Designing an antibody against a YgdI/YgdR-like lipoprotein domain

How does an antibody hold a surface where acidic, basic and aromatic side chains lie close together? A charge that suits one neighbour may repel the next, and burying any polar group costs it its water. This problem arises on the strands and loops of our target, a lipoprotein YgdI/YgdR-like SH3-like domain-containing protein from a Gammaproteobacteria bacterium.

Target: MTKKLSFALLSLLLLSACTNYFSQYRTVYRIETTDGHRYYSSRQPSLNKSAGIYEIKDLDGNEYRIKQDLIYKVEKYKHKK

Starting antibody Fv: VH: EVQLVQSGGGLVKPGGSLRLSCAASGITISSYKMSWVRQAPGKGLEWVSVIFPSGNTYYADSVKGRFTISRDNSKNTLYLQMNSLRAEDTAVYYCARDRRRVNDDDDKEYWGQGTLVTVSS VL: DIQMTQSPSSLSASVGDRVTITCRASQSDDIYLNWYQQKPGKAPKLLIYAADKLQSGVPSRFSGSGSETEFTLTISSLHPDDFATYYCQQDFGSTPGTFGQGTKVEIK

Modelled complex:
């Protein structure tokens, strides 16, 4: 009983440590346009297919609507908070 | 097959001019970010200039005001006009086409073979 | 400007060795980092983009990691074809991308 409880507590502490480590970093989407501007978002950009427009909310909460053909690249990476 | 074939290098005296060419085949360059990168003999890589699909251009401080990147979409060719050349401009010059995430087959970077420019009196 | 400093400048290694090359940025955050391989007389070849993503056609023994100001290229088991010079590059779209000074990997 005691060893099983101690192992479970240790496993919870290890999981908490891993969760805390990953909370120092988050997934960011970098959106580059054909004129060289870059936008950074915590979420994958939403494509409105009927309008042909990407909707982007950046890390500061600003919103942008960008025509699909003006998007050069969208890439996901890890970013320190 | 995609190729970037370079030409226009050579020996030139300080203060002179050269125009480098980078002809693309198998793709159009108008929809891609295109760059010039140089490498002085025995040295590392140095970014020189970039042109975006929109036509926006950017330059390294060391060449700003002397070099002009341009492209002719009808000839599918990238250019670097180099004026007021200096000894420190001596290098192998590479053109490169950046990746664009159109699909996995188009997600490759391409480089020309390099063109030597020697600036010497 | 963001300066990229590679370490070491050169190293000697044997086939089968694990090789690690480090690239440090002078400023933190938001660095989109690429790794290139260059052999004598040839143009550079992209290996890793966005710090940890393997370019198509690159052997899986190459891997990238890191974020912020410190990035690492690892070759898990060195092959004869891997003796070359390696460069990191930061890439901010509107700002010219700068290269590290290079790391030469030589046969021991």
């Amino acid at each position: 009983m005691t060893k099983k409880l101690s192992f479970a507590l240790l496993s919870l502490l290890l999981l908490s440590a891993c969760t805390n480590y990953f909370s120092q970093y988050r997934t960011v989407y970098r959106i580059e346009t054909t004129d060289g501007h870059r936008y950074y978002s915590s979420r994958q950009p939403s494509l409105n297919k009927s309008a042909g427009i990407y909707e982007i909310k950046d890390l500061d909460g600003n919103e942008y609507r960008i025509k699909q053909d003006l998007i050069y690249k969208v890439e996901k990476y890890k970013h320190k908070k | 097959e995609v190729q970037l074939v370079q030409s226009g290098g050579g020996l030139v005296k300080p203060g002179g001019s050269l125009r480098l060419s980078c002809a693309a085949s198998g793709i159009t360059i108008s929809s891609y970010k295109m760059s010039w990168v140089r490498q002085a003999p025995g040295k590392g890589l140095e970014w020189v200039s970039v042109i975006f699909p929109s036509g926006n251009t950017y330059y390294a401080d060391s060449v700003k005001g002397r070099f002009t990147i341009s492209r002719d979409n009808s000839k599918n060719t990238l250019y670097l006009q180099m004026n007021s050349l200096r000894a420190e401009d001596t290098a192998v010059y590479y053109c490169a086409r950046d990746r664009r995430r159109v699909n996995d087959d188009d997600d490759k970077e391409y480089w020309g073979q390099g063109t030597l420019v020697t600036v010497s009196s | 400007d963001i300066q990229m400093t590679q370490s070491p400048s050169s190293l000697s290694a044997s086939v089968g060795d694990r090789v690690t090359i480090t690239c440090r940025a002078s400023q933190s955050d938001d660095i989109y980092l690429n790794w290139y391989q260059q052999k004598p007389g040839k143009a550079p070849k992209l290996l890793i983009y966005a710090a940890d993503k393997l370019q198509s056609g690159v052997p899986s023994r190459f891997s990238g990691s890191g974020s912020e100001t410190e990035f690492t290229l690892t070759i898990s088991s060195l092959h004869p074809d891997d003796f070359a010079t390696y460069y990191c590059q930061q890439d901010f779209g509107s700002t010219p991308g700068t290269f590290g000074q290079g790391t030469k990997v030589e046969i021991k």

Numbering runs sequentially along each chain, not by an antibody scheme. Every structure and change in binding here comes from computation, not measurement. Each step modifies the current lead, initially the starting antibody, and is compared with it.

1. Heavy-chain R101 rests against target E75, light-chain D91 forms a salt bridge with target R38, and light-chain G93 grazes that arginine. Suppose heavy-chain R101A and light-chain D91E and G93E were introduced. What would happen to binding? Prediction: probably little change, so the lead stands. Light-chain E91 pairs with target R30 instead, and light-chain E93 hydrogen-bonds to target R38 through its backbone. Gains and losses may cancel.

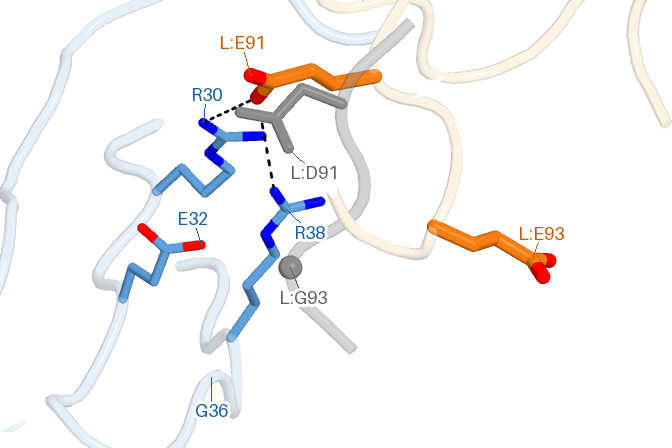
Light-chain D91E and G93E near target R30, E32, G36 and R38, with old side chains gray, new ones orange and target residues blue. In every panel, a dashed line is a polar contact in that particular model; the text follows the consensus of the predictions, so the two can differ.

2. Heavy-chain S54 lies against target T34 and D35, light-chain Y32 contacts target R30 and hydrogen-bonds to target E75, and light-chain G93 skims target R38. Could heavy-chain S54A with light-chain Y32T and G93N cost the binder some grip? Prediction: no, the grip tightens, and all three mutations carry forward. Alanine keeps the serine's contacts, suggesting the hydroxyl is dispensable. Threonine gives up the bond to target E75, while the asparagine's backbone bonds to target R38. No single mutation can be credited.

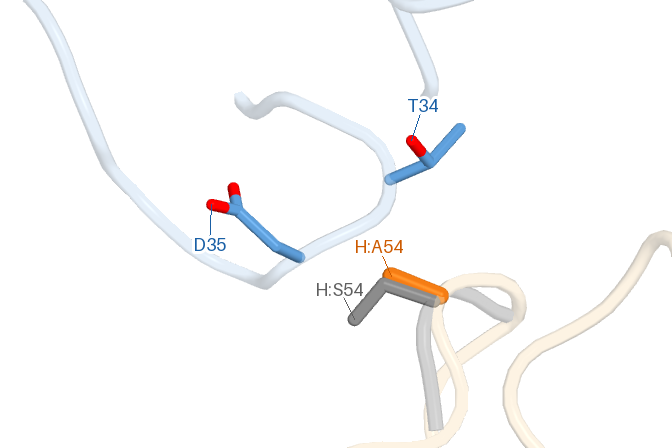
Heavy-chain S54A beside target T34 and D35.

3. Heavy-chain S31 brushes target Y72, heavy-chain F52 covers target T34, D35 and G36, and light-chain F92 makes a backbone hydrogen bond to target R38. Are heavy-chain S31W and F52G with light-chain F92Y worth trying? Prediction: probably not; binding falls sharply, and the lead stays. The variant has no reliable modelled placement. Stripping the ring from the target loop is a plausible cause, though the bulky tryptophan or added hydroxyl could contribute.

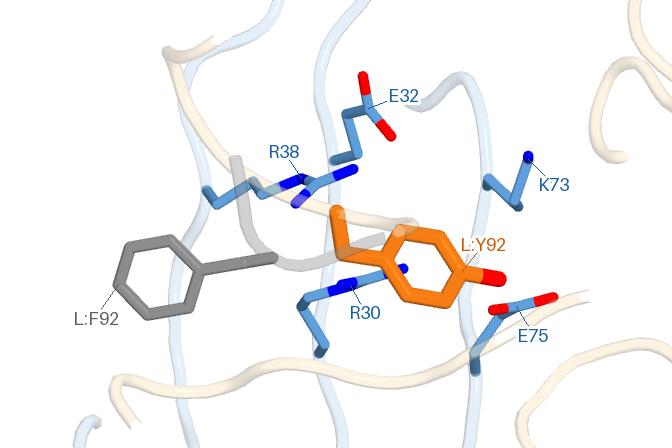
Light-chain F92Y, overlaid on the earlier design's pose, near target R30, E32, R38, K73 and E75.

4. Heavy-chain R99 pairs with target E75 but also sits near the positive target K73. Light-chain S94 hydrogen-bonds to the backbone of target G36. Suppose we introduce heavy-chain R99I and light-chain S94P. How would binding respond? Prediction: it would likely improve, and both mutations join the lead. Isoleucine retains a backbone bond to target Y72, and proline makes no lasting contact. Relief of repulsion may outweigh the lost salt bridge, or proline may stiffen its loop favorably.

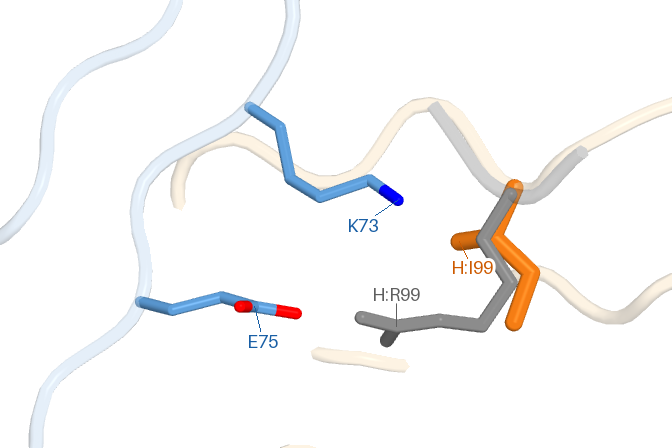
Heavy-chain R99I near target K73 and E75.

5. Heavy-chain N103 only grazes target Y54, while heavy-chain E109 and light-chain I31 have no stable contacts. Could heavy-chain N103I and E109D with light-chain I31D loosen the hold? Prediction: no, it strengthens, and this trio enters the current lead. Heavy-chain I103 nestles against target Y29, Q44 and V74, bonding backbone to backbone with the valine. Light-chain D31 forms salt bridges with target R30 and R38 and a hydrogen bond with target Y40. Heavy-chain D109 stays uninvolved. Either the new packing or the charge pairing could help.

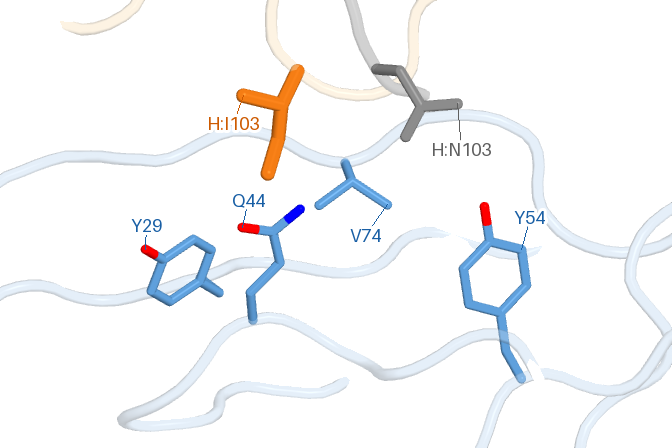
Heavy-chain N103I among target Y29, Q44, Y54 and V74.

6. Heavy-chain I103 now sits on target Y29, Q44 and V74, and heavy-chain K108 has no regular partner. Is it worth making heavy-chain I103N and K108F? Prediction: not for binding; no change is expected, and the lead is kept. Asparagine loses the isoleucine's contacts, and phenylalanine finds none. That packing may contribute less than its appearance suggests.

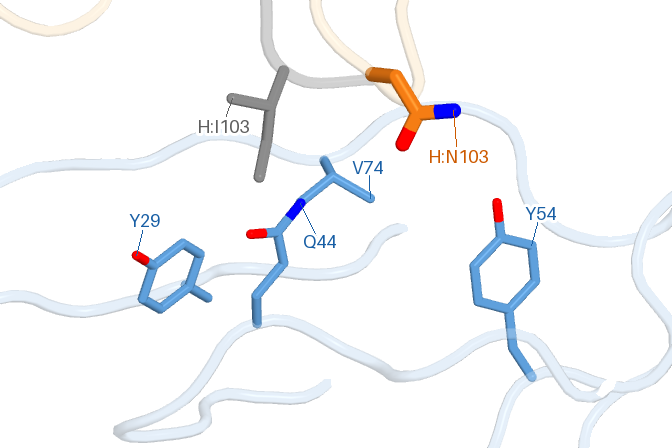
Heavy-chain I103N with target Y29, Q44, Y54 and V74.

7. Light-chain K53 hydrogen-bonds to the backbone of target K76, while light-chain P96 makes no consistent contact. Suppose light-chain K53N and P96R were made. What would binding do? Prediction: it would probably hold level, leaving the lead in place. Asparagine makes the same bond, and arginine gains no partner. A backbone carbonyl can accept a hydrogen bond from a neutral donor, so the lysine's charge seems unnecessary.

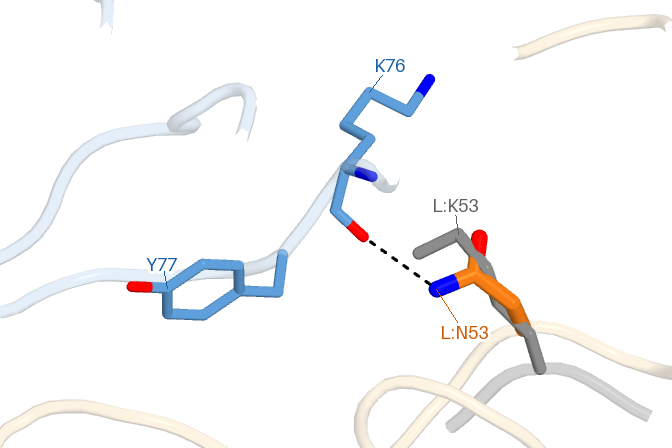
Light-chain K53N beside target K76 and Y77.

8. Heavy-chain I103 contacts target Y29, Q44 and V74, light-chain K53 bonds to target K76, and light-chain D52 has no steady partner. Could heavy-chain I103N with light-chain D52G and K53N weaken the grip? Prediction: no, it stays about as before, as does the lead. Light-chain N53 preserves the bond, while the other new residues do not engage. The isoleucine again looks dispensable, so it is unlikely to explain step 5 alone.

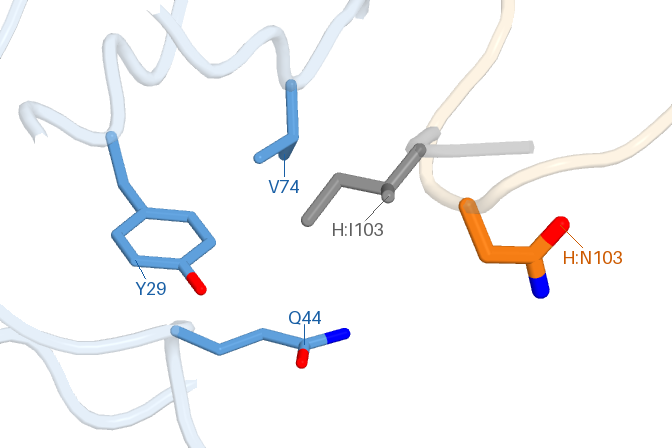
Heavy-chain I103N near target Y29, Q44 and V74.

9. Heavy-chain K33 forms a salt bridge with target E32 and contacts target Y72. Light-chain T32 leans on target Y77, and light-chain N93 now hydrogen-bonds to target E32, G36 and R38. Would heavy-chain K33A with light-chain T32N and N93G pay off? Prediction: probably not; binding drops steeply, and the lead is retained. Alanine still touches target Y72, light-chain N32 reaches target R30 and E75, and glycine keeps only a backbone bond to target R38. Target E32 loses both polar partners, a likely costly change for a carboxylate inside an interface.

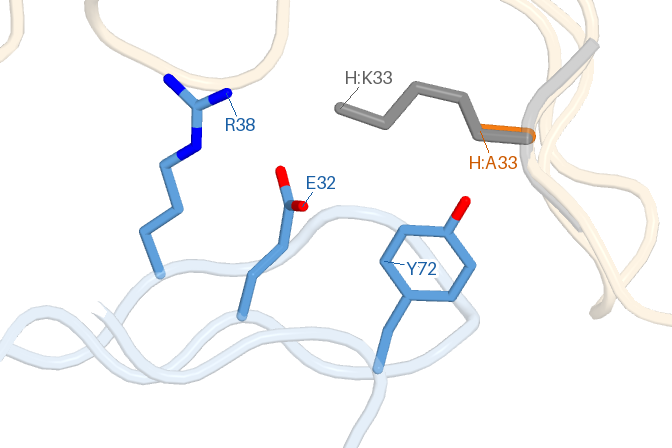
Heavy-chain K33A near target E32, R38 and Y72.

10. Heavy-chain R100 lies along target Y72 and hydrogen-bonds to the backbone of target D69 and I71. Light-chain T32 touches target Y77, and light-chain D91 pairs with target R30 and R38. Suppose heavy-chain R100Q and light-chain T32P and D91N were introduced. What follows for binding? Prediction: it would probably weaken greatly, so the lead stands. Glutamine loses the hydrogen bonds, asparagine keeps hydrogen bonds but no salt bridges, and proline contacts target R30 and Y77. The lost polar contacts or a proline-constrained loop could be responsible.

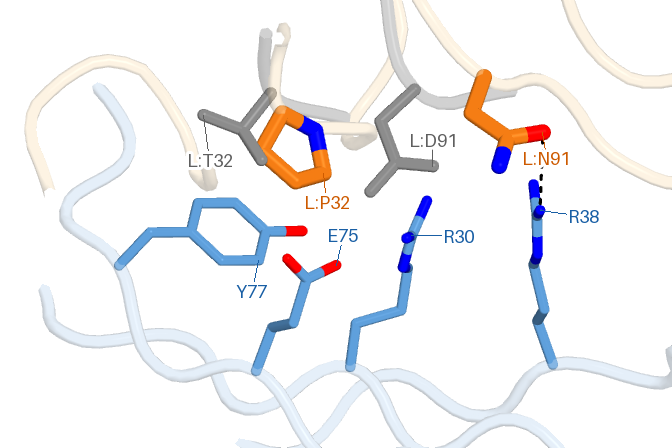
Light-chain D91N and T32P with target R30, R38, E75 and Y77.

11. Light-chain D31 and D91 both pair with target R30 and R38, and light-chain N93 bonds to target E32, G36 and R38. Could light-chain D31N, D91Q and N93I cost some grip? Prediction: no, it remains much the same, and the lead is unchanged. The salt bridges vanish, but isoleucine fits against the asparagine's former partners, and light-chain D30 gains hydrogen bonds to target R30 and Y40. These may compensate. Losing the charge at light-chain 91 therefore seems insufficient to explain step 10.

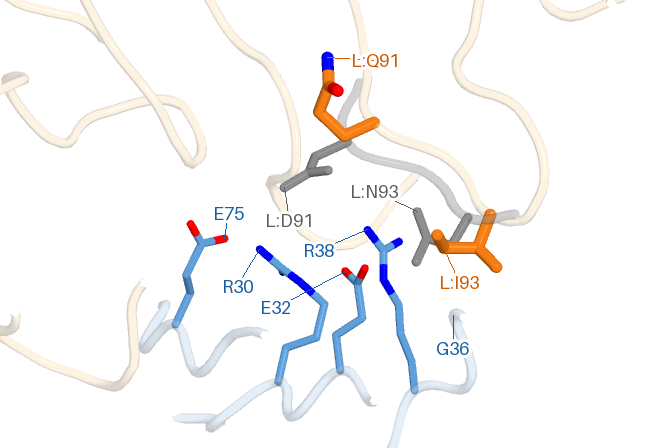
Light-chain N93I and D91Q near target R30, E32, G36, R38 and E75.

12. Light-chain A51 has no lasting contact, and light-chain K53 bonds to the backbone of target K76. Are light-chain A51I and K53N worthwhile? Prediction: not for binding, which hardly moves; the lead stays. Isoleucine reaches target Y77 and asparagine keeps the bond, but light-chain D30 loses its backbone bond to that tyrosine, perhaps offsetting the added packing.

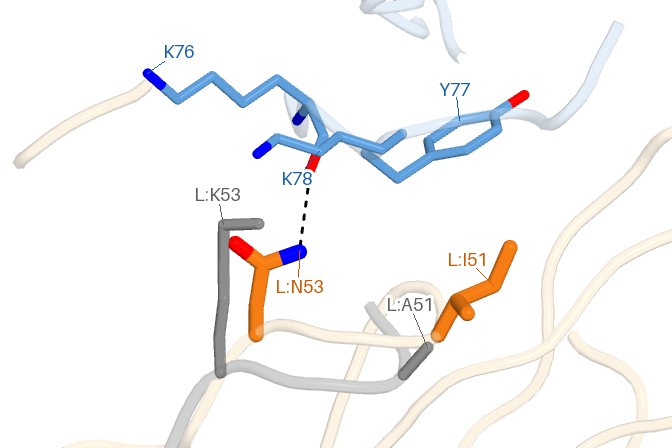
Light-chain K53N and A51I beside target K76, Y77 and K78.

13. Heavy-chain K108 does not engage the target, whereas light-chain K53 reaches target K76. Suppose heavy-chain K108F and light-chain K53N were combined. What would happen to binding? Prediction: probably very little, and neither is adopted. Phenylalanine finds no partner and asparagine again supplies the hydrogen bond, consistent with neither charge mattering much.

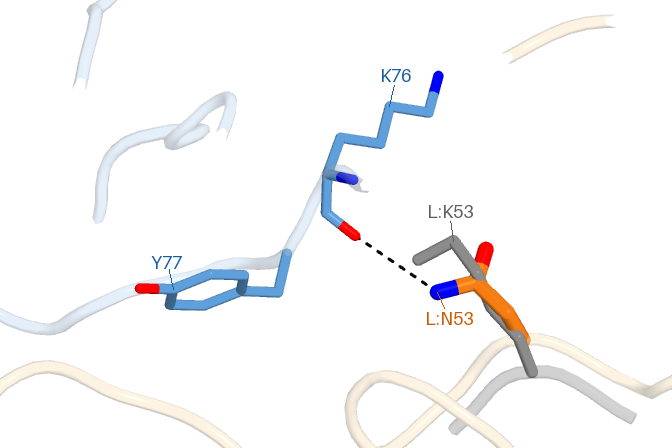
Light-chain K53N next to target K76 and Y77.

14. Heavy-chain K33 pairs with target E32, heavy-chain A54 meets target T34 and D35, and light-chain D31 engages target R30, R38 and Y40. Could heavy-chain K33A and A54S with light-chain D31F loosen the grip? Prediction: yes, it loosens, so the lead is kept. Serine preserves the alanine's contacts, but phenylalanine merely brushes target Y77. Target E32 loses its salt bridge and its bond from light-chain N93. The parallel with step 9 implicates heavy-chain K33A, although it is never tested alone.

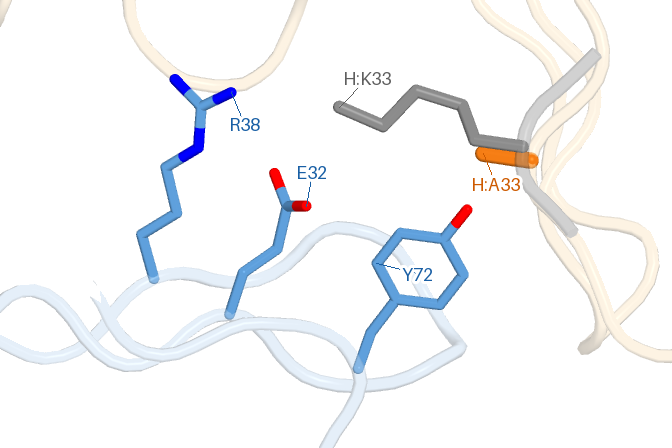
Heavy-chain K33A with target E32, R38 and Y72.

15. Heavy-chain Y32, light-chain Y49 and light-chain F92 lightly touch target Y72, E75 and R38, respectively. Is there value in heavy-chain Y32P with light-chain Y49K and F92V? Prediction: probably not; binding falls, and the lead stands. Proline and valine keep their glancing contacts, and lysine makes none. Heavy-chain D98 and I99 lose their backbone bonds to target Y72, suggesting that the replaced rings help position the binding loops.

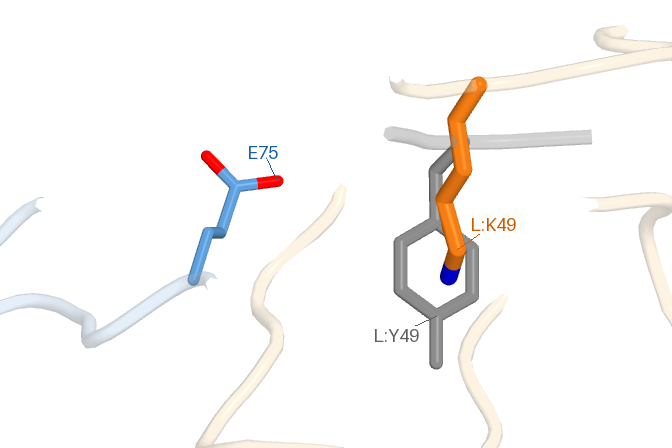
Light-chain Y49K near target E75.

The best design comes from step 5 and is predicted to bind far better than the start. It carries heavy-chain S54A, R99I, N103I and E109D, and light-chain I31D, Y32T, G93N and S94P.

Final antibody: VH: EVQLVQSGGGLVKPGGSLRLSCAASGITISSYKMSWVRQAPGKGLEWVSVIFPAGNTYYADSVKGRFTISRDNSKNTLYLQMNSLRAEDTAVYYCARDIRRVIDDDDKDYWGQGTLVTVSS VL: DIQMTQSPSSLSASVGDRVTITCRASQSDDDTLNWYQQKPGKAPKLLIYAADKLQSGVPSRFSGSGSETEFTLTISSLHPDDFATYYCQQDFNPTPGTFGQGTKVEIK

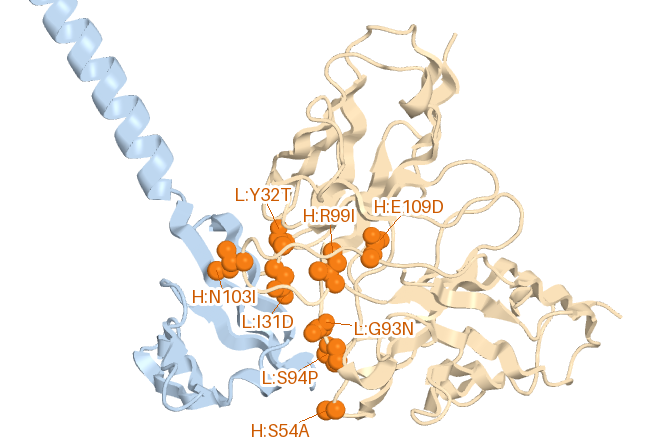
The final complex, with the target pale blue, the binder pale orange and side chains that differ from the start as orange spheres.

What does this target want? The predictions favor a lysine at heavy-chain 33 for target E32, an aromatic ring at heavy-chain 52 over the target's T34 to G36 loop, and an arginine at heavy-chain 100 along target Y72. Each is inferred from combined mutations. Near target K73, the favored design pairs an aspartate at heavy-chain 98 with an uncharged side chain at heavy-chain 99.

Target R30 and R38 suit aspartates at light-chain 31 and 91 and asparagine at light-chain 93, although a neutral set with isoleucine at light-chain 93 fares about as well. Light-chain 53 can use either lysine or asparagine as a donor, and heavy-chain 103 accepts isoleucine or asparagine.

The predictions argue against leaving target E32 without a partner, or replacing several peripheral aromatic residues at once. Proline at position 32 of either chain also appears only in variants with weaker predicted binding.